# Nanobody recognition of a VOC domain-containing protein

The target is a VOC domain-containing protein from Methanomassiliicoccales.

Target sequence: MHLQCQGEGGPPGTHWTDAVLSSQENVVSMPIGDPMGSNEPLLEKGRLTRVWMTTVPVSNMDDALEFYMEALGLELRRREGDWAELGPNEPLGKVALYVPGKNDVRKPGGPTGIVFSCDSMYDLHRELVDEGVVFKMKPEKQPWGGLLAIFLDEDGNELMVMEHPDRYRK

Starting nanobody, numbered sequentially along the chain: QVQLVESGGGLVRPGGSLRLSCAASGSSISSYTMGWYRQAPGKQRELVARIRRKGVTKYADSVKGRFTISRDNAKNAVYLQMNSLKPEDTAVYYCNARNVSDPKLDYWGQGTQVTVSS

The predicted pose of the binder on its target:
């Protein structure tokens, strides 16, 4: 009963952005990921598996790809027109960029809900400043112990990053 | 298809200046990230400076404050102003044009020699 998802971006003309932007009450009804799955010997379960990608609205795909790939160092995994998927070489947790249509409810800019991780916050901050990245919040130790920063893409989308807490490092 | 031709290299004394030019033809550079790379004998080619389509620049640490990359999309050209030159800046300098979303769109010039010597 599980319809197979085609690719990470869905089919042309019925892009995921179309579903998200054309009807708010029936957004996100289809499964995502490797359609062939594992060969589980036991049973099929109708369960969510993982967060596969988060979406970020951008105003121009070529400009955004230059920023996300050159300044942030993310790897382009797939592009189809005004839809692009970015991530590390290990394909977990992707960022998908899209250009909203004229009637889309979501506009570029503002909070995205994305929290990246990094191994060395102050080295990352230095590199991103060298790339011309604007920080909404410079690296700052939070009351709960996390070292956190917020930076902007060129559309004003807010991207958070947190250095791995000491408990995850050792 | 983009063709890139570098010019402006030569011999200069330490502390001197040179301005490299990269003339592009075949297509507009307005859709490309442009860069200057250099390669000294026996070393790998390294980034010197890069300028994104919107004009945001990046420099190798060894050249920050001394070199300035610029682009003129109307003249289809990219420049590298090199000031306070040092002997370690001696290399062949290459112009590069690339589109990060399509790795097939990656073009190089033939290079221009820069020699910094007393």

All structures and outcomes described here come from computational prediction, and none has been measured.

## CDR2 and the target's acidic side chains

The first variant changes binder Thr57 to Ala, at a CDR2 position that only grazes target Asp130. The substitution is computed to be favorable, and this variant becomes the reference. Alanine stays just as marginal to Asp130, so the contacts do not explain the gain.

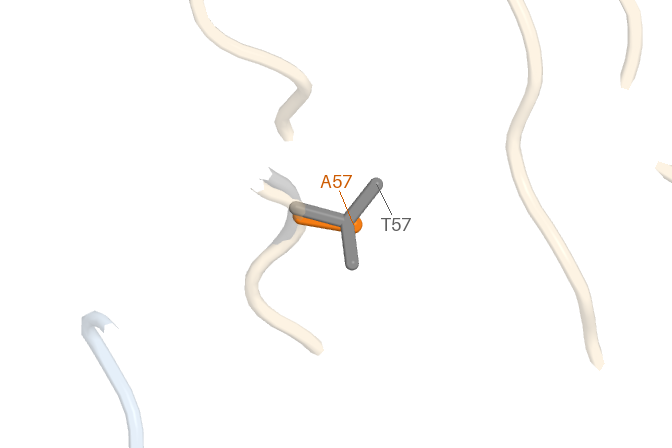
Binder Thr57 to Ala, with the old side chain gray and the new one orange; target residues, blue in the close-ups, are too distant to appear here. Throughout, dashed lines are the polar contacts of just the one model drawn; some don't hold up in repeat predictions, and the text doesn't count them.

Binder Arg50 forms a salt bridge with target Glu131. Changing Arg50 to Tyr is predicted to impair binding severely, and no reliable complex emerges. Tyrosine can donate a hydrogen bond but has no positive charge, which this acidic site probably needs.

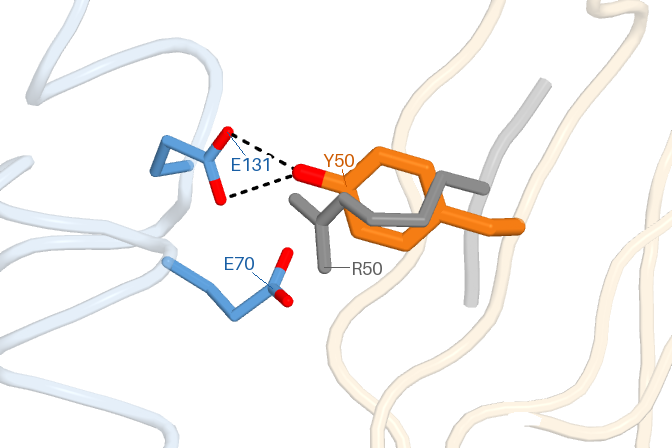
Binder Arg50 to Tyr, with target Glu70 and Glu131.

Binder Arg52 lies against target Glu66, hydrogen-bonds to the backbone of Glu131 and pairs with Glu154. A change from Arg52 to Lys is expected to reduce affinity sharply, leaving the nanobody's placement uncertain. Since lysine keeps the charge, the position may depend on arginine's reach and its flat guanidinium group, which can donate hydrogen bonds in several directions.

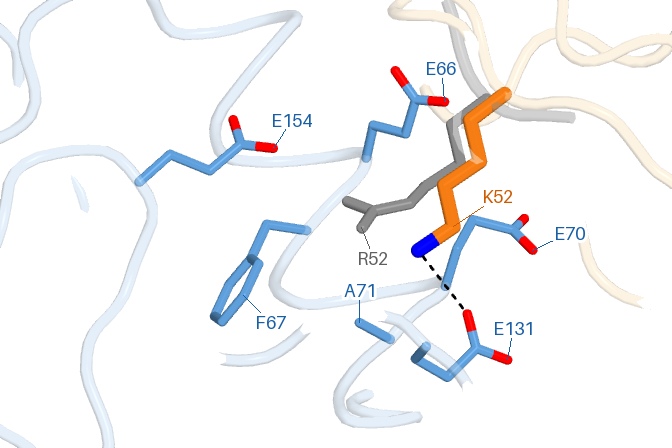
Binder Arg52 to Lys, with target Glu66, Glu70, Glu131 and Glu154 among the residues shown.

## CDR3 against the Glu66 helix

The next variant takes binder Val100 to Tyr, replacing a side chain that rests on target Leu65, Glu66, Met69 and Glu70. Predicted binding is essentially unchanged, so valine stays. Tyrosine gives up Leu65, keeps the other neighbors and hydrogen-bonds to Glu70. Binder Arg50 and Arg52 also settle against Glu70 and binder Ser101 bonds to target Asp62, but binder Arg98 loses its salt bridge to Glu70. These gains and losses may cancel.

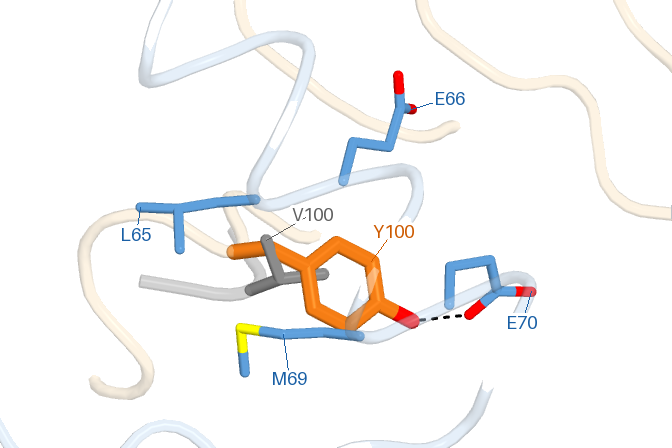
Binder Val100 to Tyr, with target Leu65, Glu66, Met69 and Glu70.

## CDR1 and CDR2 around Glu66 and Glu131

Binder Ala57 of the reference makes only glancing contact with target Asp130. Changing Ala57 to Leu is computed to be strongly unfavorable. Leucine gains no real contact, while binder Arg52 loses its hydrogen bond to the backbone of target Glu131. Alanine outperforms both threonine and leucine, which suggests that bulk here disturbs the arrangement of CDR2.

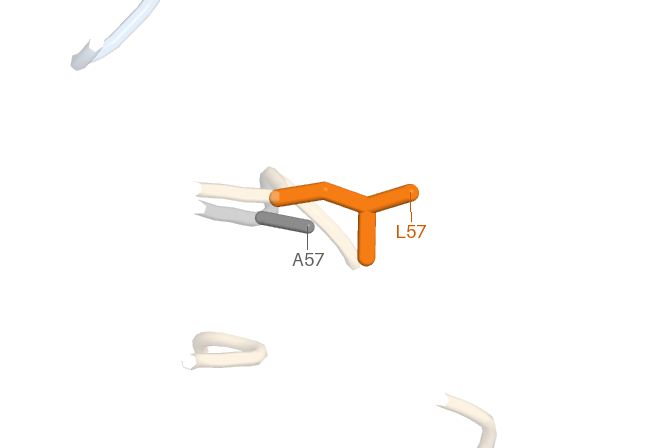
Binder Ala57 to Leu, with no target residue near enough to show.

In CDR1, binder Thr33 hydrogen-bonds to target Glu66. Substituting Thr33 to Arg has little effect on expected affinity and is not retained. The arginine pairs with target Glu70, but binder Arg98 loses its own bridge to that residue, and binder Val100 leaves target Leu65. The added charge seems merely to displace an existing partner.

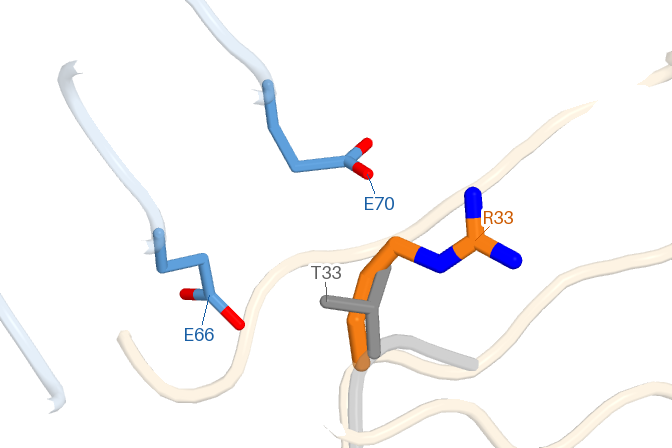
Binder Thr33 to Arg, with target Glu66 and Glu70.

Binder Lys58 bridges to target Glu127 and Glu131 and lies along the latter. With Lys58 to Asn, binding is predicted to be greatly impaired. Asparagine still touches Glu131 and hydrogen-bonds to it, but a short, neutral amide is probably a poor replacement for a cation between carboxylates. The binder's Arg98 and Val100 also lose target Glu70 and Leu65, respectively, although the previous variant tolerates those same losses.

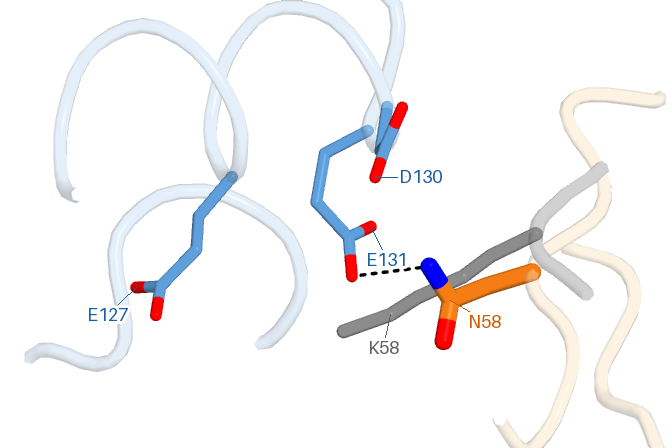
Binder Lys58 to Asn, with target Glu127, Asp130 and Glu131.

Another variant changes binder Arg52 to Asn, again replacing the residue that links target Glu66, Glu154 and the Glu131 backbone. A large reduction in affinity is expected, and the model finds no dependable docking arrangement. Asparagine lacks both length and charge, consistent with a need for arginine's particular geometry.

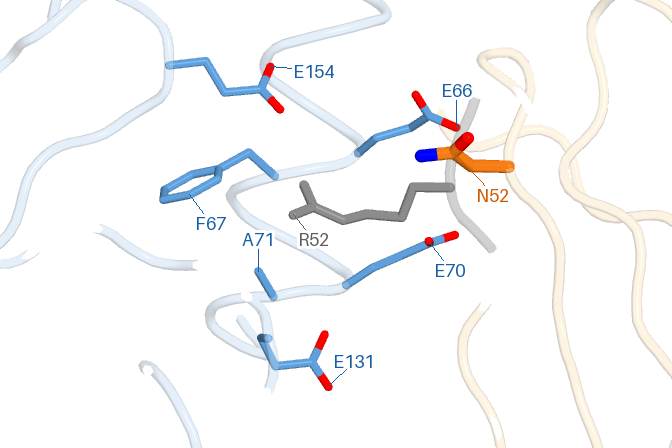
Binder Arg52 to Asn, with nearby target residues including Glu66, Glu70, Glu131 and Glu154.

## CDR3 and CDR1 beside Glu70

Binder Arg98, in CDR3, is salt-bridged to target Glu70. The substitution Arg98 to Phe is computed to be highly unfavorable, with no well-defined binding mode. Other variants lose this bridge at little cost, so the cause may also involve placing a rigid, nonpolar ring by a carboxylate or altering the loop's shape.

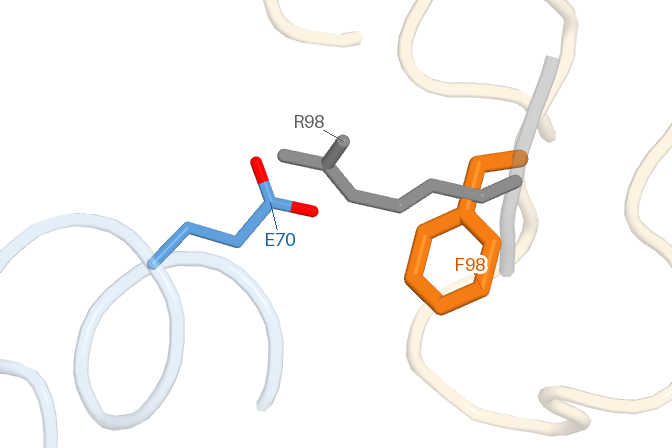
Binder Arg98 to Phe, with target Glu70.

Changing binder Thr33 to Phe removes the hydroxyl that bonds to target Glu66. The model predicts badly impaired binding and cannot place the nanobody with confidence. Flexible arginine is tolerated here, so the likely difficulty is a broad ring that cannot bend away from its neighbors.

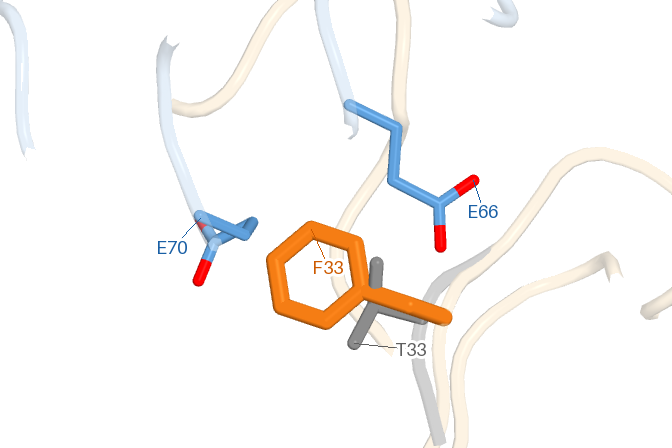
Binder Thr33 to Phe, with target Glu66 and Glu70.

Binder Thr33 to Ile removes the same hydrogen bond to target Glu66. This substitution is expected to enhance affinity, and it joins Ala57 in the new reference. Isoleucine nestles against Glu66 and Glu70, binder Arg50 and Arg52 gain close contact with Glu70, and binder Arg53 adds a salt bridge to Glu66. An unfavorable approach of binder Asp61 to target Asp130 disappears, though binder Lys58 and Val100 no longer rest on target Glu131 and Glu70, respectively. Branched like threonine but nonpolar, isoleucine probably fits the glutamates' methylene groups while leaving their charged tips to the arginines.

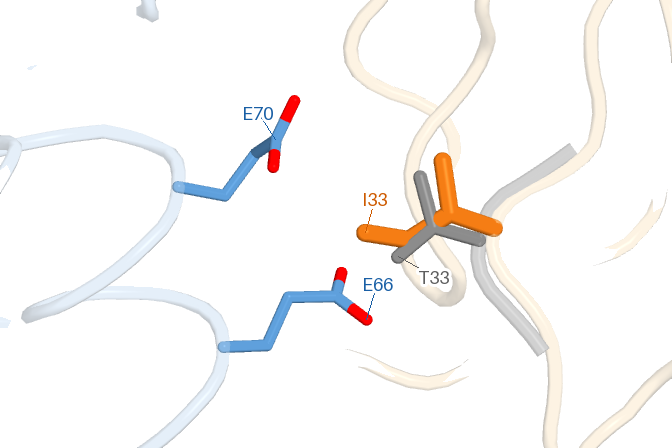
Binder Thr33 to Ile, with target Glu66 and Glu70.

## CDR2 near Glu154 and Glu131

In this reference, binder Arg52 lies across target Glu66 and Glu70 and pairs with Glu154. Changing Arg52 to Ile is predicted to impair binding substantially. Isoleucine preserves the contact with Glu66 and Glu70 but cannot bridge to Glu154. New hydrogen bonds, from binder Arg50 to the backbone of target Glu70 and from binder Ser101 to target Asp62, evidently do not compensate. Together with the lysine and asparagine variants, this suggests that charge and shape both matter.

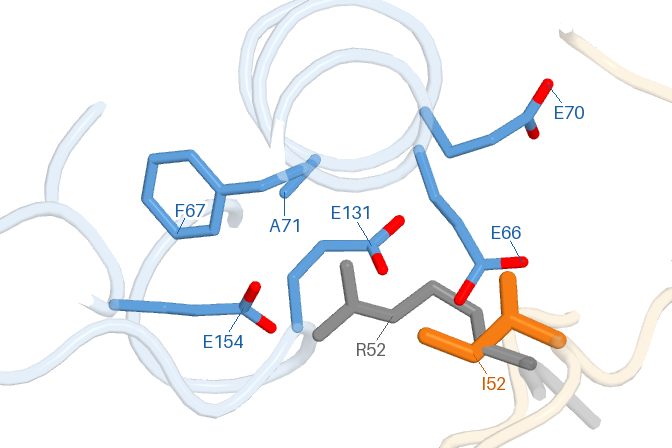
Binder Arg52 to Ile, with the surrounding target residues, including Glu66, Glu70, Glu131 and Glu154.

Binder Val56 sits against target Glu131. For Val56 to Ile, the computed effect is about neutral, and valine is kept. Isoleucine makes the same contact, so its extra carbon apparently finds nothing more to cover.

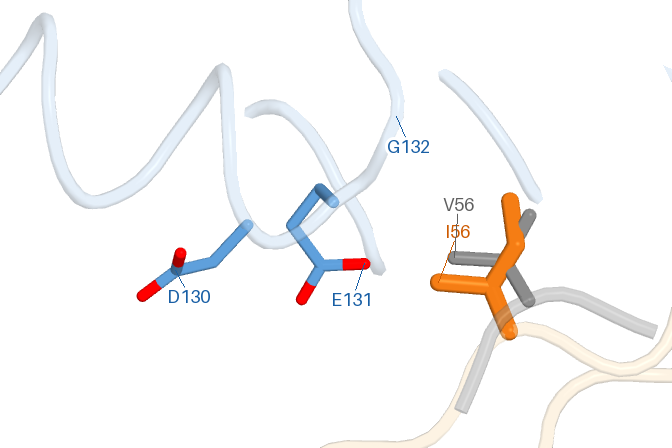
Binder Val56 to Ile, with target Asp130, Glu131 and Gly132.

## The rim of the interface

Binder Ser101 just brushes target Leu65, Leu76 and Arg79. Changing Ser101 to Arg is expected to reduce affinity, leaving the reference in place. The new side chain lies against target Asp62 and forms a salt bridge with it, but also approaches the positive charge of Arg79. That repulsion plausibly outweighs the new pairing.

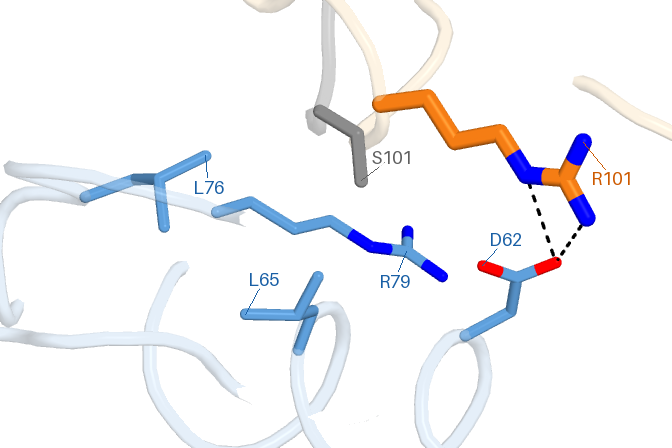
Binder Ser101 to Arg, with target Asp62, Leu65, Leu76 and Arg79.

Binder Val56 to Met places a longer, flexible chain where valine meets target Glu131. There is no appreciable change in predicted binding, and the substitution is not carried forward. Methionine keeps the Glu131 contact while small shifts occur elsewhere. For example, binder Val100 regains target Glu70, whereas binder Arg53 loses its bond to the backbone of target Asp62 and binder Lys54 no longer lies against target Asp63. Position 56 appears to accept several nonpolar shapes.

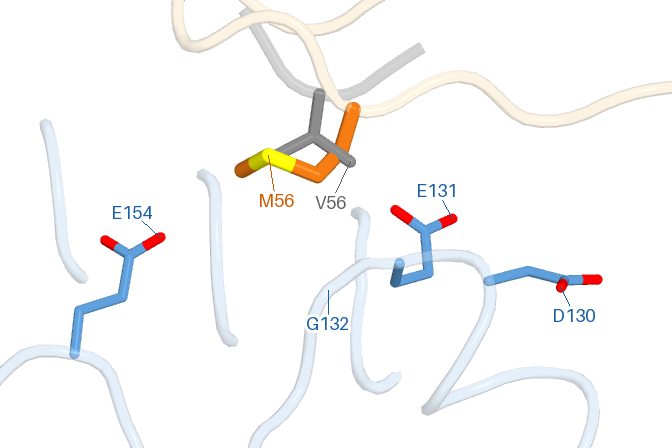
Binder Val56 to Met, with target Asp130, Glu131, Gly132 and Glu154.

## The assembled interface

The best design overall combines Thr33 to Ile with Thr57 to Ala. It is predicted to bind far better than the starting nanobody, and its modelled interface is moderately confident.

Final sequence: QVQLVESGGGLVRPGGSLRLSCAASGSSISSYIMGWYRQAPGKQRELVARIRRKGVAKYADSVKGRFTISRDNAKNAVYLQMNSLKPEDTAVYYCNARNVSDPKLDYWGQGTQVTVSS

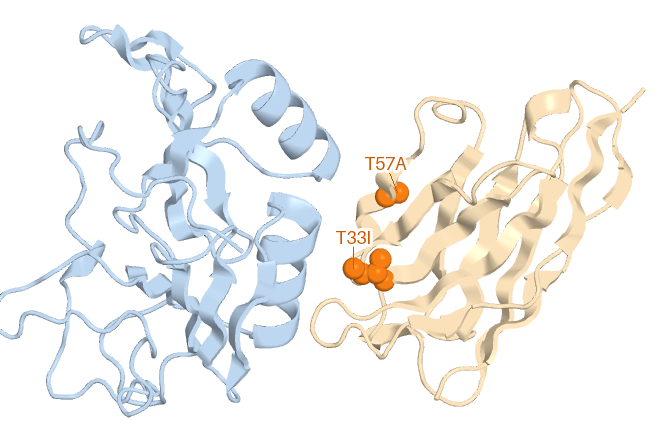
The whole final complex, with the target pale blue, the binder pale orange and the side chains that differ from the start as orange spheres.

The predictions favor a positively charged binder face matched to the target's acidic surface. Binder Arg50 pairs with target Glu70 and Glu131, Arg52 with Glu154, and Arg98 with Glu70, and every replacement tried at these positions is computed to be strongly unfavorable. Lysine is also preferred to asparagine at binder position 58, although its salt bridges are not evident in the final model. Binder Arg53, Lys54 and Lys64 are never varied, but Arg53 pairs with target Asp63 and Glu66, Lys54 with Asp63 and Glu154, and Lys64 with Asp130.

Among these charges, the predictions favor a compact, branched nonpolar residue at binder position 33, against target Glu66 and Glu70, and a very small one at 57. Binder positions 56 and 100 are more permissive, with no advantage seen over valine. The features to avoid are aromatic rings at binder positions 33, 50 and 98, bulk at 57, substitutes for arginine at 52 (even lysine), and a positive charge at 101, close to target Arg79.